# Editing a nanobody against a Flavobacteriaceae redoxin family protein

Target, a redoxin family protein from Flavobacteriaceae: MSIKRIILLVALHIFLVGNAQEKRFTQAALLDTLIDTQGNRVTFASVLKKHEGKPVFIDIWATWCRDCLVAMPQLHELMDDAKKVDFVFISLDRNQDSWRKGIEKYDLGQREHYFSVEGWKSDLFSSIDLDWIPRYMIIGPDGKIELFKAIKLDDIELKRIIDLNHKK

Starting nanobody, numbered sequentially along the chain: DVQLVESGGGLVQPGGSLRLSCVASGFTFSDYWMGWVRQAPGKGLEWVSEISFDGDTYYADSVKGRFAISRDNAKNTLYLQMNRLKPEDTAVYYCARGEDRGKGKFYAGQGTQVTVSS

Folding the sequences together gives this model.
Amino acid sequence: MSIKRIILLVALHIFLVGNAQEKRFTQAALLDTLIDTQGNRVTFASVLKKHEGKPVFIDIWATWCRDCLVAMPQLHELMDDAKKVDFVFISLDRNQDSWRKGIEKYDLGQREHYFSVEGWKSDLFSSIDLDWIPRYMIIGPDGKIELFKAIKLDDIELKRIIDLNHKK
Amino acid sequence: DVQLVESGGGLVQPGGSLRLSCVASGFTFSDYWMGWVRQAPGKGLEWVSEISFDGDTYYADSVKGRFAISRDNAKNTLYLQMNRLKPEDTAVYYCARGEDRGKGKFYAGQGTQVTVSS
Repeated sequence: MSIKRIILLVALHIFLVGNAQEKRFTQAALLDTLIDTQGNRVTFASVLKKHEGKPVFIDIWATWCRDCLVAMPQLHELMDDAKKVDFVFISLDRNQDSWRKGIEKYDLGQREHYFSVEGWKSDLFSSIDLDWIPRYMIIGPDGKIELFKAIKLDDIELKRIIDLNHKK
Repeated sequence: DVQLVESGGGLVQPGGSLRLSCVASGFTFSDYWMGWVRQAPGKGLEWVSEISFDGDTYYADSVKGRFAISRDNAKNTLYLQMNRLKPEDTAVYYCARGEDRGKGKFYAGQGTQVTVSS
């Protein structure tokens, strides 16, 4: 194999890896409307702004989601251990009554919660190709998406990123 | 194959009552939220009620206080008790299996007609 072919293969690998790592939310996602626990309509941009300077763990869930509920004991352990990470919950419940009852029932009242107005078809969830919950994301202190997708709390990249933020 | 078979519809006078049943098969009934949706003549589907795996109940504002959803997991059966029926409750009622995680898919039966008329 010629030196020219080796350089091309190396360059292609670097190009593909480099392009996949720089992600931010789209304008449409940032303008998406959520409802907070007080009933106020807020934009996703305003939610992210509240957490500037800290990593944010986003948990997309619903009370009807069995896998979300099965994960709750591990999630509580993670939240107890990861004190340097902010946790934000966004619900795909079909009505606000089930959402609010779920916050209490699953002992999540100490956390930050939002209800998705448009659900699966929202600009936020469309922009991240949401097709499964639970969905975990980690957003860096600078607003870059550090973990685009995990569906299990024992995900290797999820653990690695959480550990890195603990050491900082 | 997932199957949902609704029954108990009929003609009833305003103020009357009906009890709908839905027998489920082809899946583990107790693992799912179950619900009722309805379609009035010339209208889209309307969410009516849901019941969680644990028996917590939720209702649309239009039926709250008049309808009662329940389930018997041992019999794989979902119920809707409809009281103080109004002409605007006239619809085909569908038993629906709630989705368990993604893609927004749901399963519904063939429906049972409820007609509230003098």

All structures and binding effects described here were predicted by computation, and none was measured.

## Variant 1

Carrying p.Trp33Asn + p.Asp100Pro + p.Lys103Gly, the nanobody was predicted to attach far less firmly than the starting sequence, which remained the working design. Binder Trp33, in CDR1, had rested against target Thr63, Trp64 and Ser98. Binder Asp100, in CDR3, had grazed target Trp64, and framework Lys103 had leaned on target Asp131. The variant could not be placed reliably. Losing the broad indole ring was a plausible cause, but the three edits could not be separated.

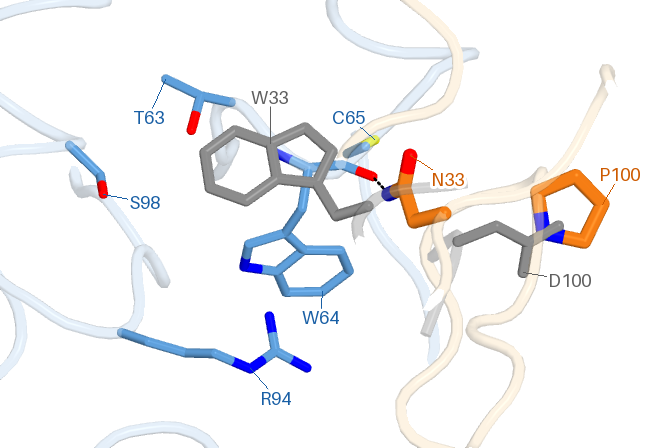
The p.Trp33Asn and p.Asp100Pro sites, with old side chains in gray, new ones in orange, and target Thr63, Trp64, Arg94 and Ser98 in blue. The close-ups each come from a single predicted structure, whose polar contacts are dashed; the discussion ignores those that don't recur across predictions.

## Variant 2

Applied to the working design, p.Gly102Glu strongly disfavored predicted binding and was dropped. Binder Gly102 had made only glancing contact with target Trp120 and Asp131, and with glutamate there, no convincing complex emerged. The new side chain may have lacked room or brought its negative charge too near that aspartate.

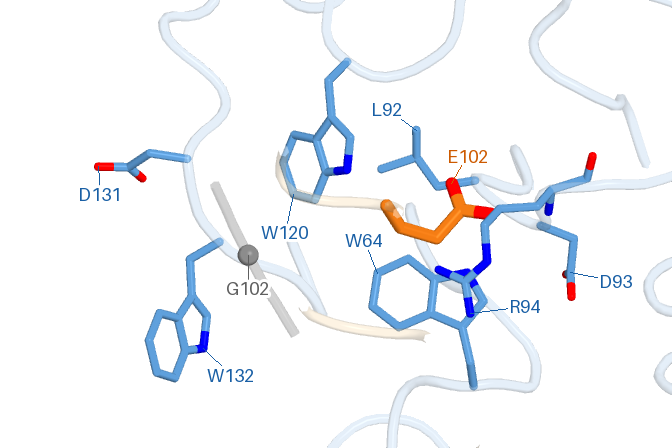
The p.Gly102Glu variant laid onto the earlier pose, with target Trp64, Arg94, Trp120, Asp131 and Trp132.

## Variant 3

The computed verdict on p.Trp33Leu + p.Asp56Phe + p.Asp100Pro was severely detrimental, and the working design stood. These edits shrank the side chain facing target Thr63, Trp64 and Ser98, removed the CDR2 charge paired with target Lys105, and put a rigid proline near target Trp64. With no trustworthy pose to inspect, the blame could not be divided among them.

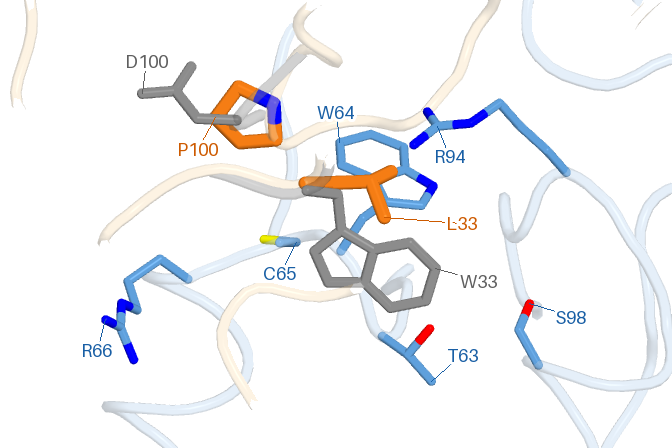
The p.Trp33Leu and p.Asp100Pro edits laid onto the earlier pose, near target Thr63, Trp64, Arg94 and Ser98.

## Variant 4

After p.Gly102Trp, the modelled interface was plausibly far less stable, and the edit was set aside. The binder's glycine had just reached target Trp120 and Asp131, whereas the variant found no well-defined position. Since an aromatic residue fared as badly as an acidic one, crowding or a need for glycine's backbone freedom seemed likelier than charge alone.

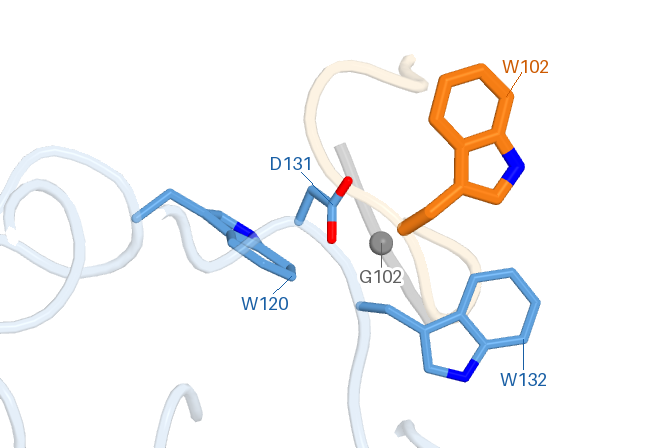
The p.Gly102Trp site beside target Trp120, Asp131 and Trp132.

## Variant 5

Computed against the working design, p.Gly102Arg came out negative for binding and was not kept. Where glycine had skimmed target Trp120 and Asp131, arginine lay against target Trp132. Binder Glu99 and Lys103 both gained contact with target Trp120, and binder Arg101 formed a hydrogen bond with target Ile133, backbone to backbone.

Those gains did not explain the loss. Flexible arginine was perhaps easier to accommodate than glutamate or tryptophan, while still straining a loop shape that suited glycine.

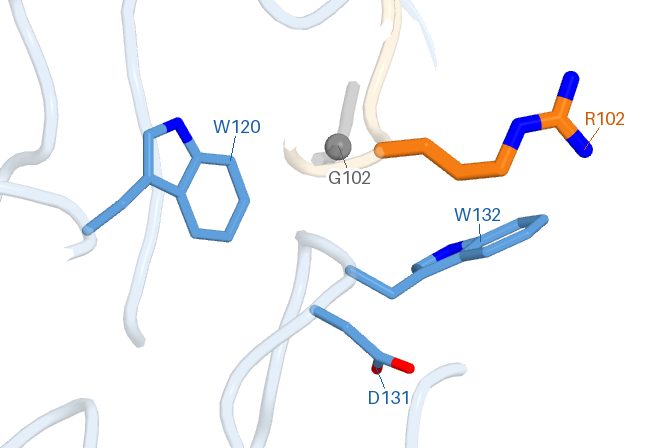
The p.Gly102Arg site with target Trp120, Asp131 and Trp132.

## Variant 6

With p.Asp56Glu, the binder was expected to hold the target more firmly, and this variant became the working design. Binder Asp56 had formed a salt bridge with target Lys105, whereas Glu56 only brushed the target's helical Lys101 and Lys105. Elsewhere, binder Asp31 settled against target Arg66.

The looser local contacts did not account for the improvement. Glutamate keeps the negative charge and adds one methylene, so it may have had more ways to sit between the two lysines.

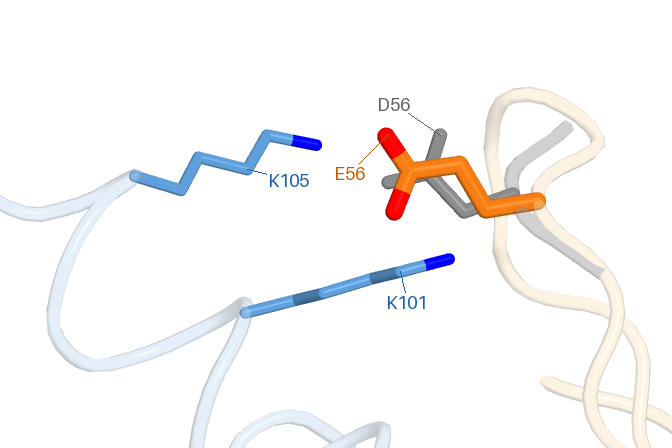
The p.Asp56Glu site with target Lys101 and Lys105.

## Variant 7

Introduced into the new working design, p.Asp100Pro heavily disfavored modelled binding and was discarded. By now binder Asp100 was more closely engaged than at the start, lying against target Trp64 and Trp120 and hydrogen bonding to the latter. The proline variant gave no dependable arrangement.

Proline lacks both the carboxylate and the backbone NH, and it restricts the loop, any of which could have mattered. Its effect alone suggested that it had also contributed to the losses in variants 1 and 3.

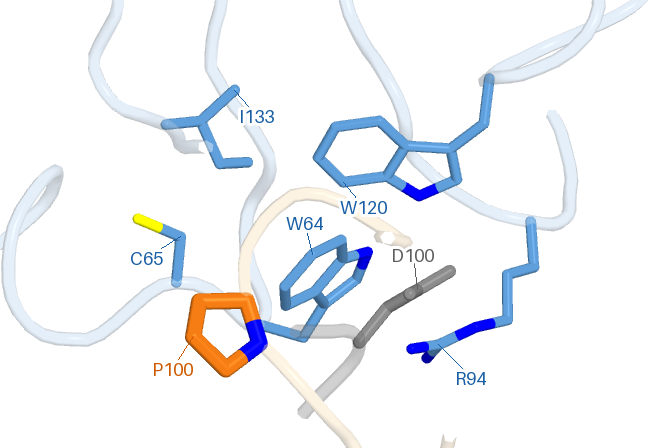
The p.Asp100Pro variant laid onto the earlier pose, among target Trp64, Cys65, Arg94, Trp120 and Ile133.

## Variant 8

Assessed again, now alongside Glu56, p.Trp33Asn + p.Asp100Pro + p.Lys103Gly was predicted to be highly detrimental and was not retained. It removed the binder's indole from target Thr63, Trp64 and Ser98, its aspartate from target Trp64 and Trp120, and a lysine that scarcely reached target Trp120, Leu130 and Asp131. No credible complex remained. Because the proline alone was so damaging, this said little about the other two edits.

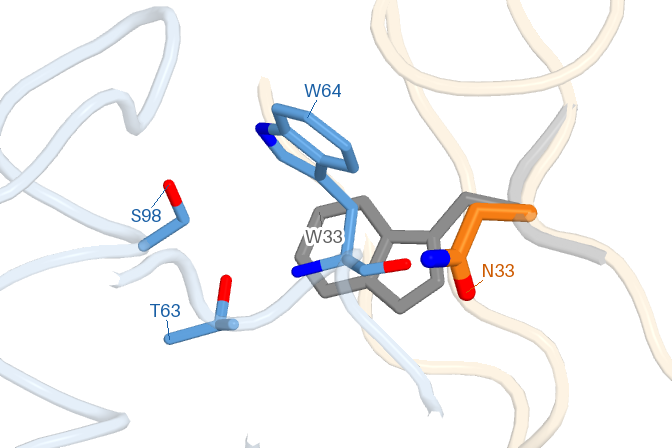
The p.Trp33Asn edit laid onto the earlier pose, with target Thr63, Trp64 and Ser98.

## Variant 9

The predicted interface after p.Trp33Met looked much less stable, so the tryptophan stayed. This variant isolated binder position 33, and changing it was enough to leave the binding geometry uncertain. Methionine is hydrophobic but thin and flexible, and it probably could not cover target Thr63, Trp64 and Ser98 as the flat ring had.

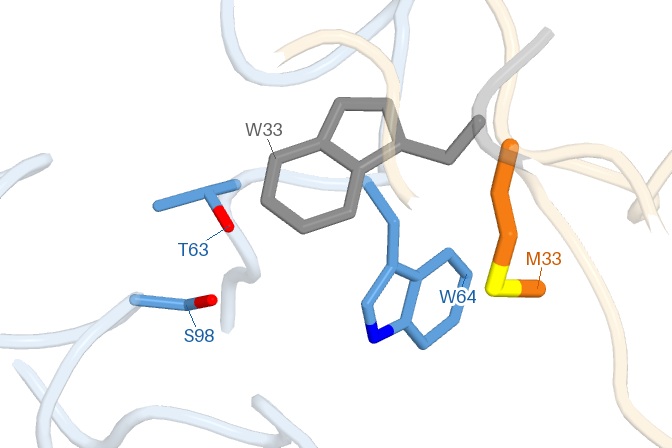
The p.Trp33Met site facing target Thr63, Trp64 and Ser98.

## Variant 10

Compared with the working design, p.Trp33Gln was computed to be strongly negative for binding and was rejected. Without the ring against target Thr63, Trp64 and Ser98, the nanobody again had no clear placement. Neither a polar nor a nonpolar chain had substituted for tryptophan, which pointed to its size and shape as the important properties.

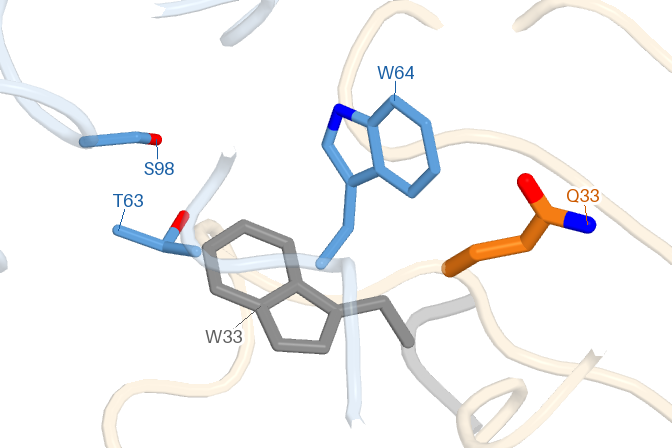
The p.Trp33Gln site facing target Thr63, Trp64 and Ser98.

## Variant 11

Bearing p.Tyr58Ala, the nanobody was predicted to attach less firmly, and the tyrosine was kept. This CDR2 ring had lain across target Asp97, Ser98 and Lys101, all helical, while alanine only grazed target Asn95, Asp97 and Ser98.

Binder Thr57 gained a backbone hydrogen bond to target Lys101. However, binder Trp47 and Glu50 lost their packing against target Asn95 and Arg94, respectively, and binder Lys64 lost its salt bridge to target Asp97. The ring therefore seemed to help seat its neighbors as well as cover the helix.

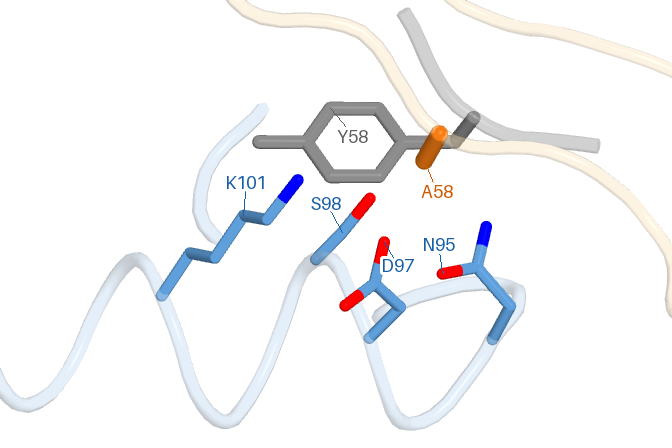
The p.Tyr58Ala site with target Asn95, Asp97, Ser98 and Lys101.

## Variant 12

Applied to the working design, p.Asp100Arg sharply disfavored computed binding and went no further. The binder's aspartate had nestled against target Trp64 and Trp120, but the arginine variant could not be positioned with any certainty. A long cation probably could not reproduce the hydrogen bond to that second tryptophan, and nearby target Arg94 may have repelled it.

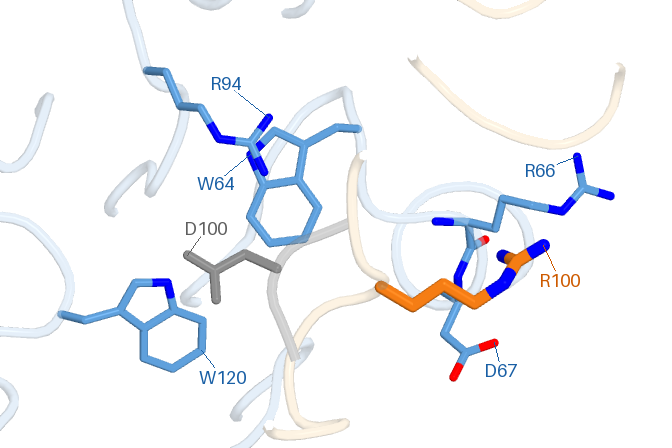
The p.Asp100Arg variant laid onto the earlier pose, with target Trp64, Arg66, Asp67, Arg94 and Trp120.

## Variant 13

The predicted verdict on p.Lys103Pro was beneficial, and it joined Glu56 in the working design. Binder Lys103 had been in only marginal contact with target Trp120, Leu130 and Asp131, whereas proline sat against Trp120. Binder Asp100 also gained a salt bridge with target Arg94, although binder Glu99 came close to the like-charged target Asp67.

Proline rings often pack well against aromatic faces, and this one may also have steadied the adjoining CDR3.

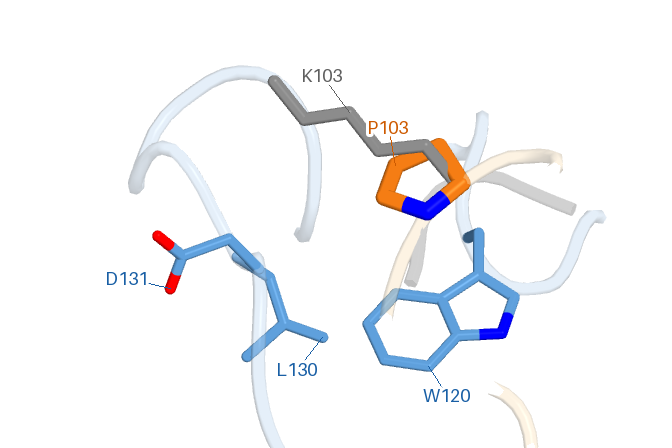
The p.Lys103Pro site beside target Trp120, Leu130 and Asp131.

## Variant 14

Following p.Tyr58His + p.Asp100Leu + p.Pro103Gly, the computed interface was plausibly far less stable, leaving the working design unchanged. Binder Tyr58 had covered target Asp97 and Ser98, and binder Pro103 had rested on target Trp120. Binder Asp100 had touched target Trp64 while making polar bonds to target Arg94 and Trp120.

The variant yielded no reliable pose. Leucine's inability to make those bonds fitted the earlier losses at position 100, but no single edit could be held responsible.

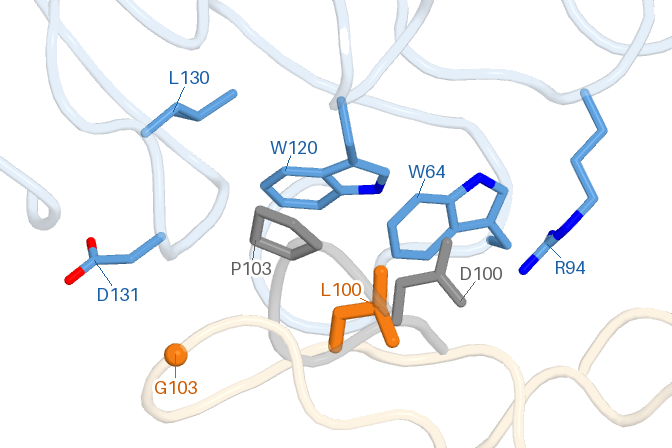
The p.Asp100Leu and p.Pro103Gly sites with target Trp64, Arg94, Trp120, Leu130 and Asp131.

## Variant 15

Computed against the working design, p.Asp31Gly + p.Arg101Gly + p.Phe106Ser was positive for binding, and all three edits were kept. Binder position 31 traded a salt bridge with target Arg66 for a faint contact. Binder Arg101 had leaned on target Trp132, while its replacement just brushed target Trp120. Neither residue at binder position 106 touched the target consistently.

Binder Tyr58 gained contact with target Asn95, and the unfavorable approach of binder Glu99 to target Asp67 disappeared. Against that, binder Lys64 lost its salt bridge to target Asp97, and binder Asp100 its packing against target Trp64. Relief of repulsion may have helped, but the contacts did not clearly explain the gain, and no edit was tested alone.

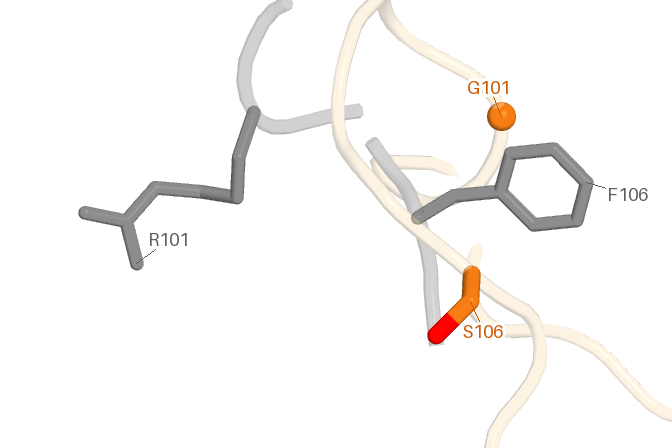
The p.Arg101Gly and p.Phe106Ser sites, with the old binder laid onto the new pose and no target residue near enough to draw.

## The final design and what the target favored

Variant 15 was the best overall. It carried p.Asp31Gly + p.Asp56Glu + p.Arg101Gly + p.Lys103Pro + p.Phe106Ser and was predicted to bind far better than the start, through a confidently modelled interface.

Final sequence: DVQLVESGGGLVQPGGSLRLSCVASGFTFSGYWMGWVRQAPGKGLEWVSEISFDGETYYADSVKGRFAISRDNAKNTLYLQMNRLKPEDTAVYYCARGEDGGPGKSYAGQGTQVTVSS

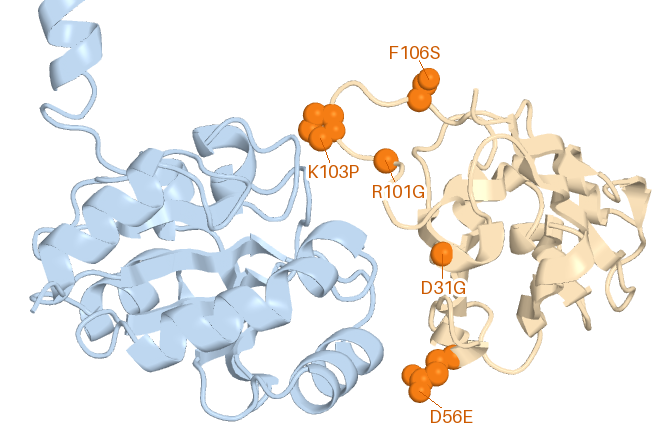
The whole final complex, with the target in pale blue, the binder in pale orange and the side chains that differ from the start as orange spheres.

The predictions favored an aromatic binding surface. Binder Trp33 covered target Thr63, Trp64 and Ser98 and hydrogen bonded to the Thr63 backbone, while binder Tyr58 spanned target Asn95, Asp97, Ser98 and Lys101. Binder Tyr32, Trp47 and Phe53, never varied, met target Arg66, Arg94 and Leu69, respectively.

Around those rings, the models favored acids facing the target's basic residues. Binder Glu56, preferred over aspartate, ended up paired with target Lys101, and the unedited binder Glu50 and Asp54 paired with target Arg94 and Lys105. In and after the binder's CDR3, the favored choices were Asp100, finally making a backbone hydrogen bond to target Arg94, glycine at 102, and proline at 103 against target Trp120.

The changes to avoid, as predicted, were a smaller, flexible side chain at binder position 33, removal of the ring at 58, proline or arginine at 100, and added bulk at 102.